# Reading a nanobody interface with arsenate reductase, mutation by mutation

The starting design was a 126-residue nanobody (VHH), modelled against arsenate reductase (glutaredoxin) from Fluviicola.

Target sequence: MKTIIYHNNRCSKSREGLCILEDLGADVEIRDYLLVPPTYEELDGLLKLLKAKPLDIIRQKEEIFIEKYAGKTRTRKQWIQAMMKYPILIERPIVVRGDQAIVGRPPILIKELLDKK

Starting nanobody: QVQLVESGGGLVQPGGSLRLSCAASGFTSGFSDLNIMGWFRQAPGQGLEAVAAISVEGDRTYYADSVKGRFTISRDNSKNTLYLQMNSLRAEDTAVYYCAAAMVFFSPSPGYFAYWGQGTLVTVSS

All structures and binding outcomes here were computed, and none was measured. Residues are numbered sequentially along each chain, without an antibody numbering scheme.

The nanobody sat on the target mainly through CDR3. Its M103 lay against target L49 and D99, V104 against the helical residues E42 and L49, and F105 against E42 and the strand residues I4, Y6 and V96. Binder G111 made a backbone-to-backbone hydrogen bond with target K2, while Y112 rested on K2, I4 and E29 and hydrogen-bonded to E29. Binder A114 and Y115 covered the target's loop at G98 and D99. In CDR2, D59 lay near the similarly charged target E41.

## F105L

The CDR3 mutation F105L was expected to enhance affinity over the start. Leucine kept the contacts with target I4 and E42 but gave up Y6 and V96. Its neighbours adjusted: binder M103 traded target D99 for K48, and V104 traded L49 for L46. The smaller hydrophobic side chain may have let the loop settle more comfortably against the helix. This candidate became the running best.

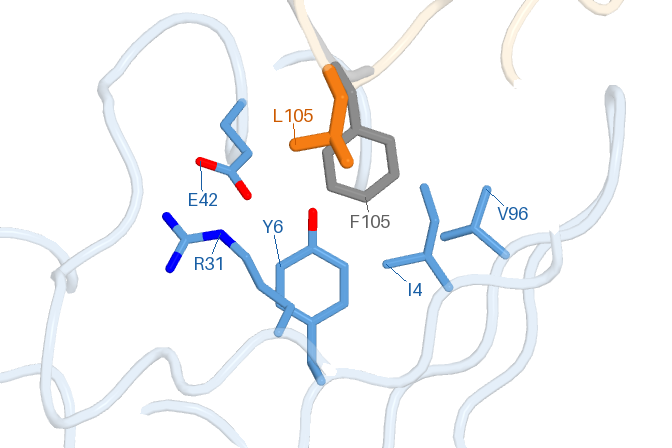
F105L near target I4, Y6, E42 and V96, with the old side chain in gray, the new one in orange and target residues in blue. The close-ups each come from a single predicted structure, whose polar contacts are dashed; the text follows the consensus of the predictions, so the two can differ.

## S109W

For S109W, also in CDR3, the predicted effect was strongly negative. Serine had only grazed target K2, and with tryptophan the nanobody could not be placed reliably. A bulky ring may have been hard to accommodate at this edge, and serine stayed.

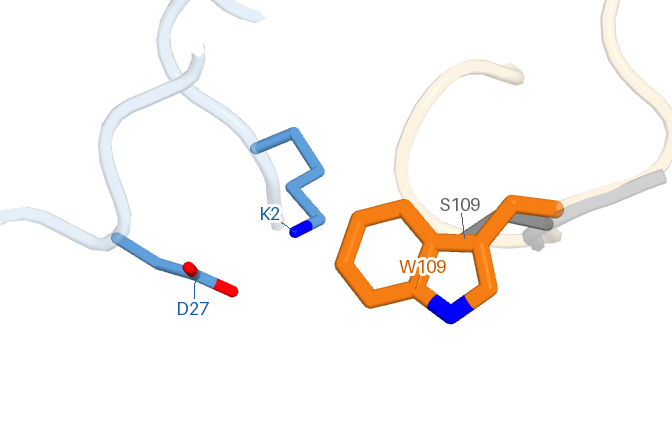
S109W laid onto the earlier design's pose, beside target K2 and D27.

## G30Y, S55N and L105F

Combining G30Y in CDR1, S55N in CDR2 and the reversion L105F was expected to reduce affinity. Binder position 30 had no lasting target contact before or after, and position 55 still just brushed target E41. The restored F105 failed to hold leucine's contacts, while binder F106 moved onto target I4 and Y6, and binder N35 lost its hydrogen bond to target K48. This suggested a less favorable seating, though no single mutation could be blamed. The candidate was dropped.

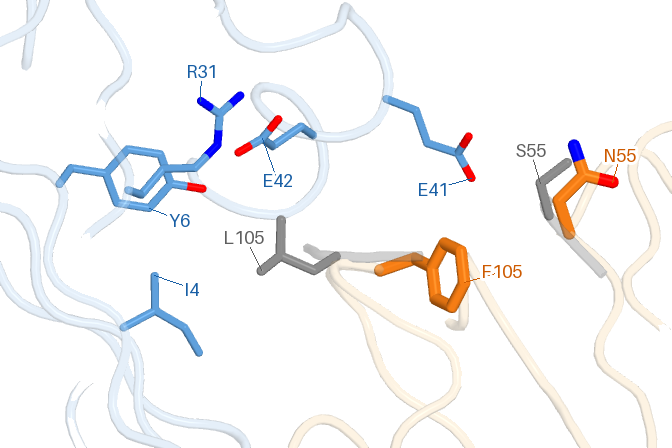
L105F and S55N with target I4, Y6, R31, E41 and E42.

## V104F

V104F in CDR3 was predicted to be severely damaging. Valine had fitted against target G45 and L46, and the variant had no dependable pose. A helical glycine leaves a shallow hollow that suits a short branched side chain, so phenylalanine was probably too large. The running best kept valine.

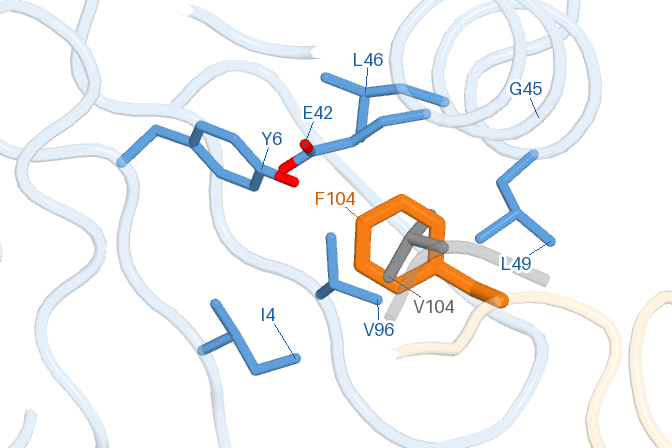
V104F among target E42, G45, L46 and L49.

## G111E

The CDR3 mutation G111E had a negative predicted effect and was not retained. Glycine's backbone hydrogen bond to target K2 gave way to simple packing, and binder Y112 stopped resting on target E29. Although glutamate might seem a natural partner for lysine, it also landed near the acidic target D27. Both the lost bond and charge repulsion may have contributed.

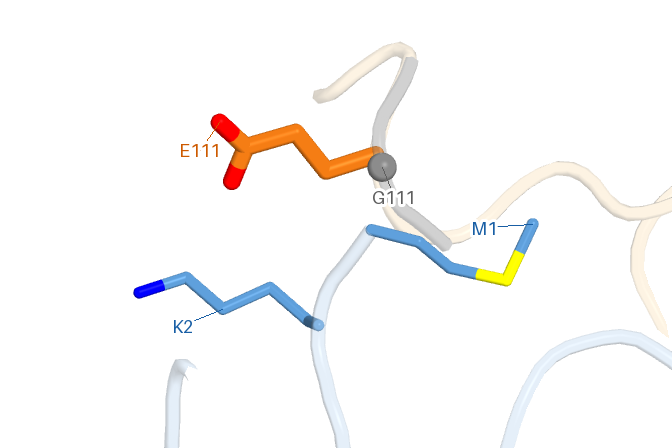
G111E beside target M1 and K2.

## L105F and S109D

Together, L105F and S109D were predicted to be tolerated, leaving affinity about the same. Binder F105 touched target Y6 as well as I4 and E42, and D109 formed a salt bridge with target K2. Binder V104 regained target L49, but N35 lost its hydrogen bond to the backbone of target E41. The salt bridge may have offset the cost of restoring phenylalanine. The running best did not change.

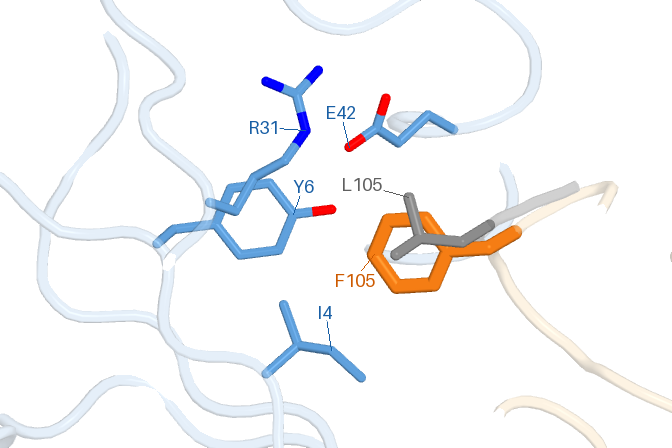
L105F with target I4, Y6, R31 and E42.

## D33F, M103I and L105F

The candidate carrying D33F in CDR1 with M103I and L105F in CDR3 was expected to have reduced affinity. Binder D33's salt bridge to target K48 was replaced by ring packing. Binder I103 kept target L49 but exchanged K48 for G45 and D99, and F105 scarcely reached E42. Losing the charge pair and leucine's packing plausibly mattered, but the effects could not be separated. All three mutations were set aside.

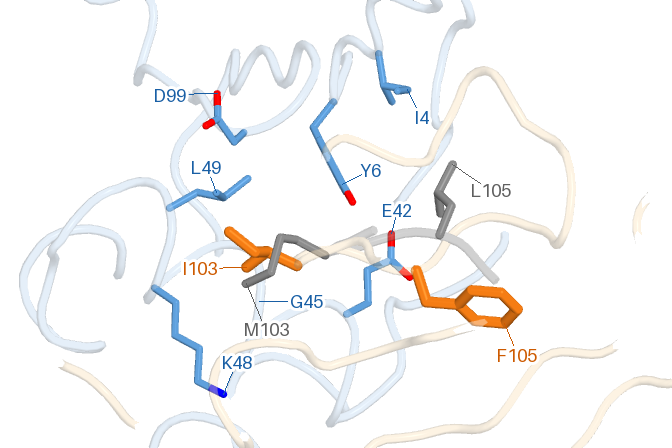
M103I and L105F among target I4, E42, G45, K48, L49 and D99.

## N35V, I36L and S55P

N35V and I36L in CDR1, joined by S55P in CDR2, were predicted to be highly damaging, and none was kept. No reliable pose emerged. Binder N35 had hydrogen-bonded to target K48 and the E41 backbone, which valine's side chain cannot do. Binder I36 and S55 had made little or no target contact, but replacing them, especially with proline, might have distorted the loops.

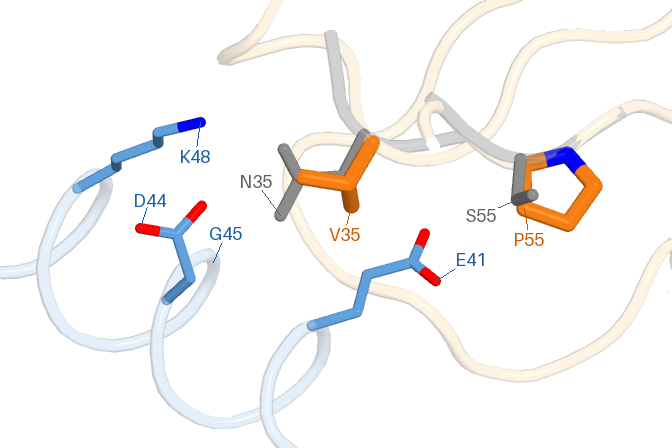
N35V and S55P laid onto the earlier design's pose, near target E41, D44, G45 and K48.

## S55R

On its own, S55R was expected to reduce affinity sharply. Serine had lightly touched target E41, yet offering that acid a positive partner left the nanobody without a well-defined placement. Arginine may simply have been too long for the space, and it was not carried forward.

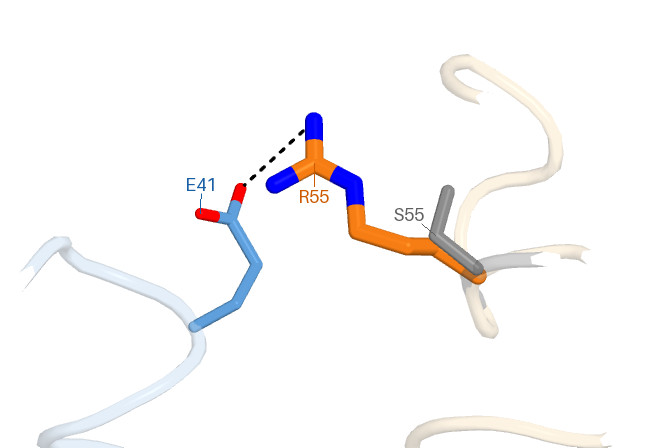
S55R beside target E41.

## Y112L

The predicted effect of Y112L in CDR3 was negative. Tyrosine had spread across target K2, I4 and E29 and hydrogen-bonded to E29. The variant's pose was uncertain, but leucine lacks both the broad ring and the hydroxyl that seemed to suit this partly polar patch. Tyrosine remained.

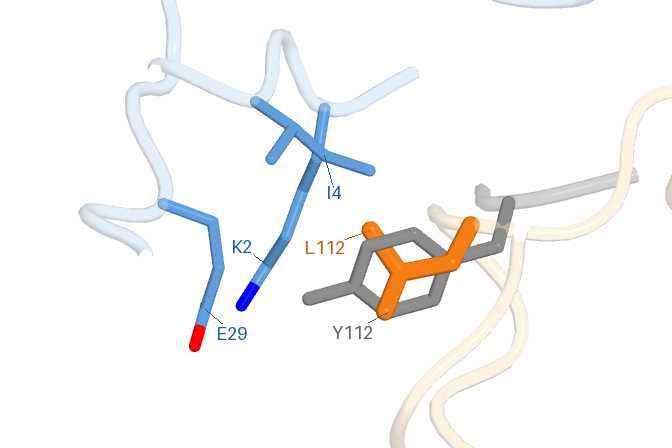
Y112L with target K2, I4 and E29.

## G30Y and F113Y

Pairing G30Y in CDR1 with F113Y in CDR3 was predicted to be highly advantageous. Where glycine had made no stable contact, binder Y30 lay against target K51, and neighbouring F31 came onto K48, although D33 lost its salt bridge there. Aromatic rings can pack well along the hydrocarbon stems of lysines.

Binder position 113 had no steady target contact in either form. Still, G30Y had not reached K51 in its earlier combination, so an indirect contribution from F113Y remained possible. Both mutations joined F105L in the running best.

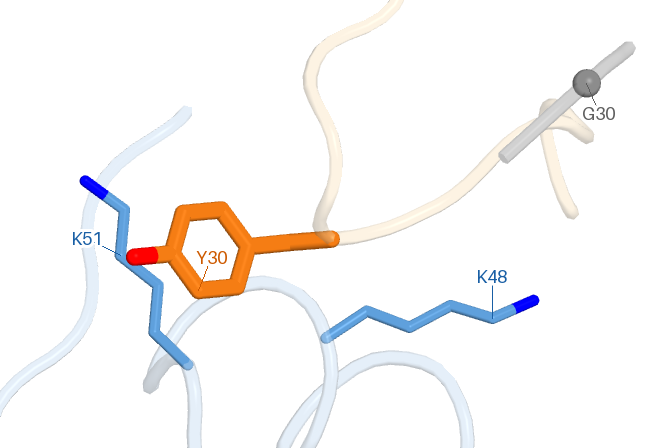
G30Y near target K48 and K51, with the old binder laid onto the new pose.

## V104F alongside Y30 and Y113

Made in the updated running best, V104F was again expected to reduce affinity greatly. Valine had still been nestled against target G45 and L46, and phenylalanine again yielded no trustworthy pose. The repeat supported a size limit at this position, so valine stayed.

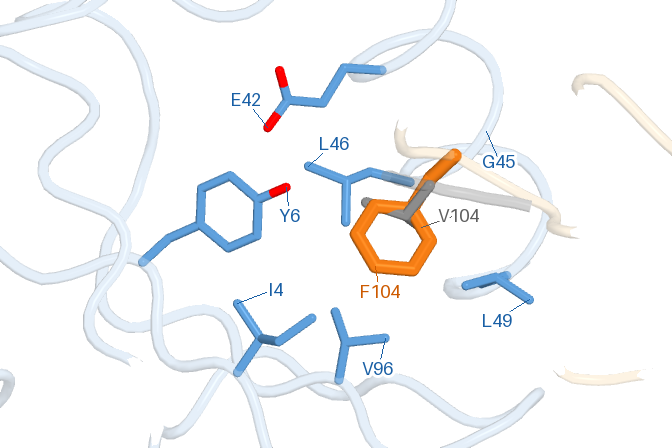
V104F in this background, among target E42, G45, L46 and L49.

## Y30H

Y30H had a strongly negative predicted effect and was discarded. Histidine lost the contact with target K51, binder F31 and M103 came off K48, and V104 came off G45. Binder D33 recovered its salt bridge to K48 and Y115 its hydrogen bond to target D99, without making up the difference. This single mutation suggested that tyrosine helped seat both CDR1 and CDR3.

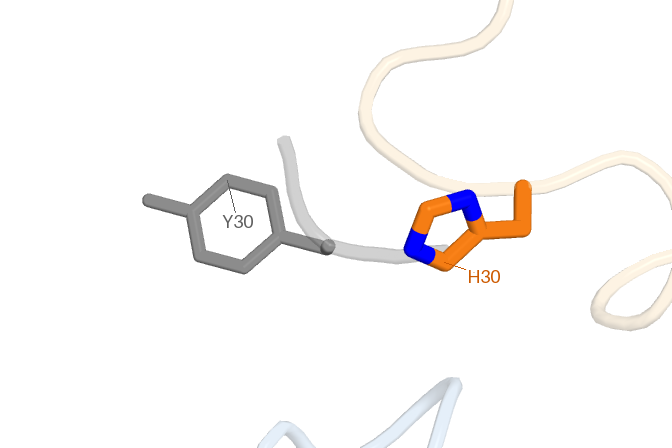
Y30H with the old binder laid onto the new pose and no target residue near enough to draw.

## D33F and I36A

The CDR1 pair D33F and I36A was predicted to be very damaging. Binder D33 had only skimmed target K48, as I36 had E41, so their contacts did not explain the result. The variant could not be positioned with confidence. Shrinking isoleucine may have removed internal support for the loop, though neither mutation was tested alone. The running best stood.

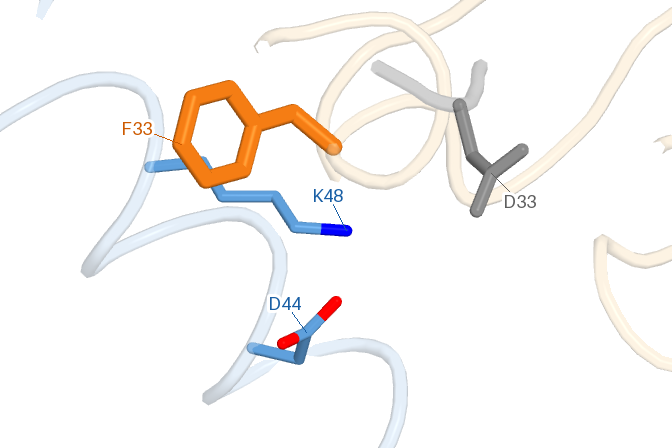
D33F laid onto the earlier design's pose, beside target D44 and K48.

## G111I

With G111I, the predicted effect was strongly negative. Isoleucine leaned on target K2 but lost glycine's backbone hydrogen bond, and binder N35 no longer packed against target E41. Because isoleucine is uncharged, repulsion could not be the whole explanation at this position. Glycine was retained.

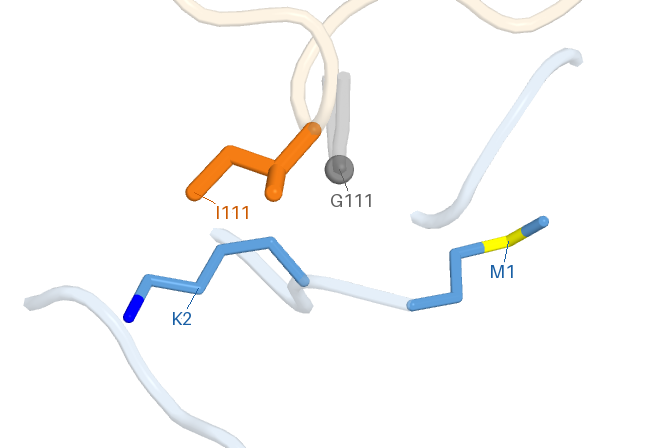
G111I beside target M1 and K2.

## G111L

G111L was likewise expected to reduce affinity greatly, and it was not kept. No convincing pose replaced the one in which glycine had bonded to target K2. Taken together, glutamate, isoleucine and leucine suggested that this backbone pairing depended on glycine's small size or conformational freedom.

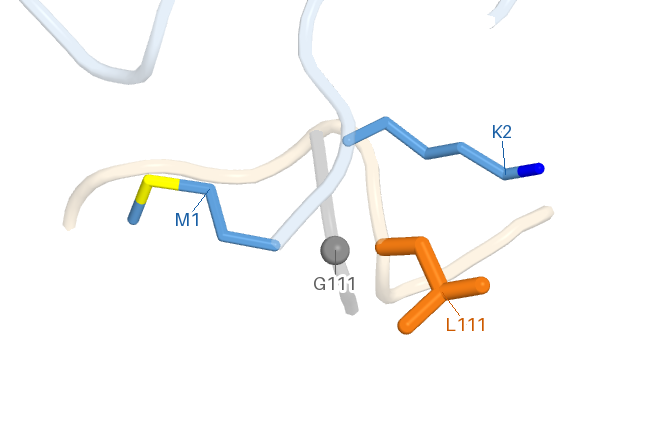
G111L beside target M1 and K2.

## D33Y, S55N and S109D

One mutation in each CDR, D33Y, S55N and S109D, made up a combination expected to enhance affinity. Two glancing contacts became hydrogen bonds: binder Y33 to target K48, and N55 to target E41. Binder D109 came just within reach of target K2, without the salt bridge seen earlier.

The added hydrogen bonds were a plausible source of the gain, but no mutation was isolated, and S55N had made no such bond in its earlier combination. All three entered the running best.

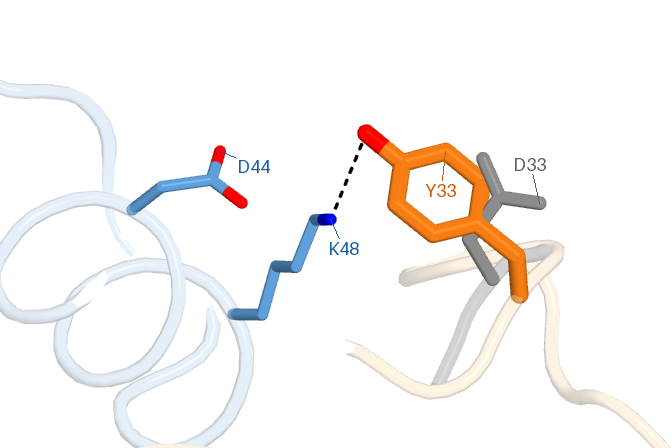
D33Y with target D44 and K48.

## V56I, M103L and D109E

V56I in CDR2, with M103L and D109E in CDR3, was predicted to be severely damaging. Binder position 56 still grazed target E41, and L103 kept methionine's contacts with K48 and L49. Binder E109 lost a faint contact with target K2, while Y33 gained packing on K48. These modest differences did not explain so large a penalty. The candidate was dropped.

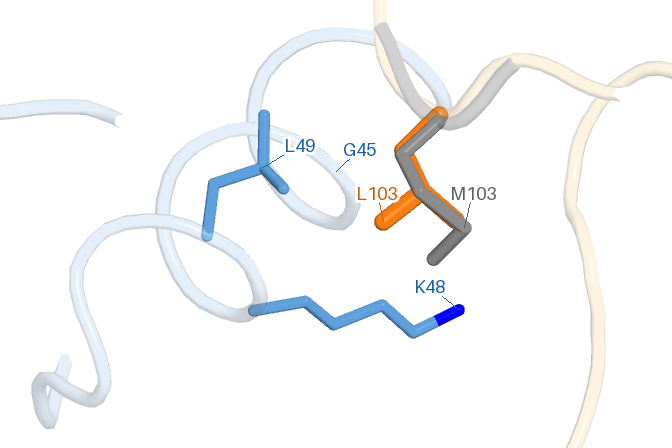
M103L among target G45, K48 and L49.

## The overall best design

The best candidate carried G30Y, D33Y, S55N, F105L, S109D and F113Y. Together these were expected to enhance affinity greatly over the start, and the interface was modelled with confidence.

Final nanobody: QVQLVESGGGLVQPGGSLRLSCAASGFTSYFSYLNIMGWFRQAPGQGLEAVAAINVEGDRTYYADSVKGRFTISRDNSKNTLYLQMNSLRAEDTAVYYCAAAMVLFSPDPGYYAYWGQGTLVTVSS

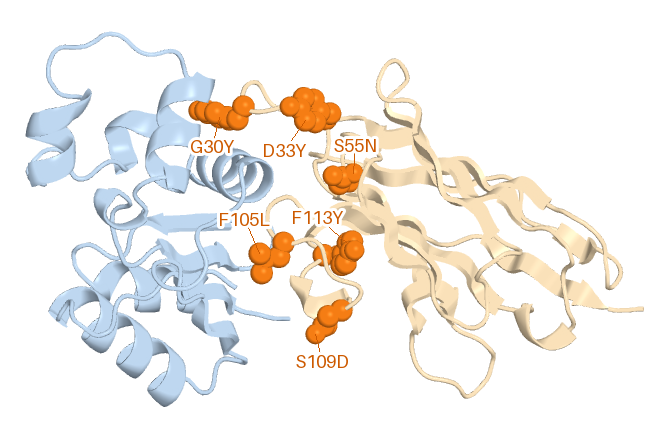
The whole final complex, with the target in pale blue, the binder in pale orange and side chains that differ from the start as orange spheres.

## What this target wants from a binder

The predictions favored a CDR3 that laid moderately sized hydrophobic side chains along the target's helix and adjoining strand: M103 on K48 and L49, V104 on G45 and L46, and L105 on I4 and E42. They also favored glycine at binder position 111 for backbone pairing with target K2, and tyrosine at 112 for packing and a hydrogen bond to E29. Binder A114 and Y115 covered the target's D99 loop but were never varied.

Around that core, the preferred design placed aromatic binder residues Y30 and F31 against target K51 and K48. Neutral hydrogen-bonding side chains at binder positions 33, 35 and 55 met the charged helix face of E41, D44 and K48. Binder Y33, N55, D109 and Y113 were supported only as parts of combinations.

The predictions argued against bulky replacements at binder positions 55, 104, 109 and 111, against histidine at 30 or leucine at 112, and, less strongly, against phenylalanine at 105. Neither a nearby opposite charge nor a conservative-looking substitution was enough to ensure a favorable predicted effect.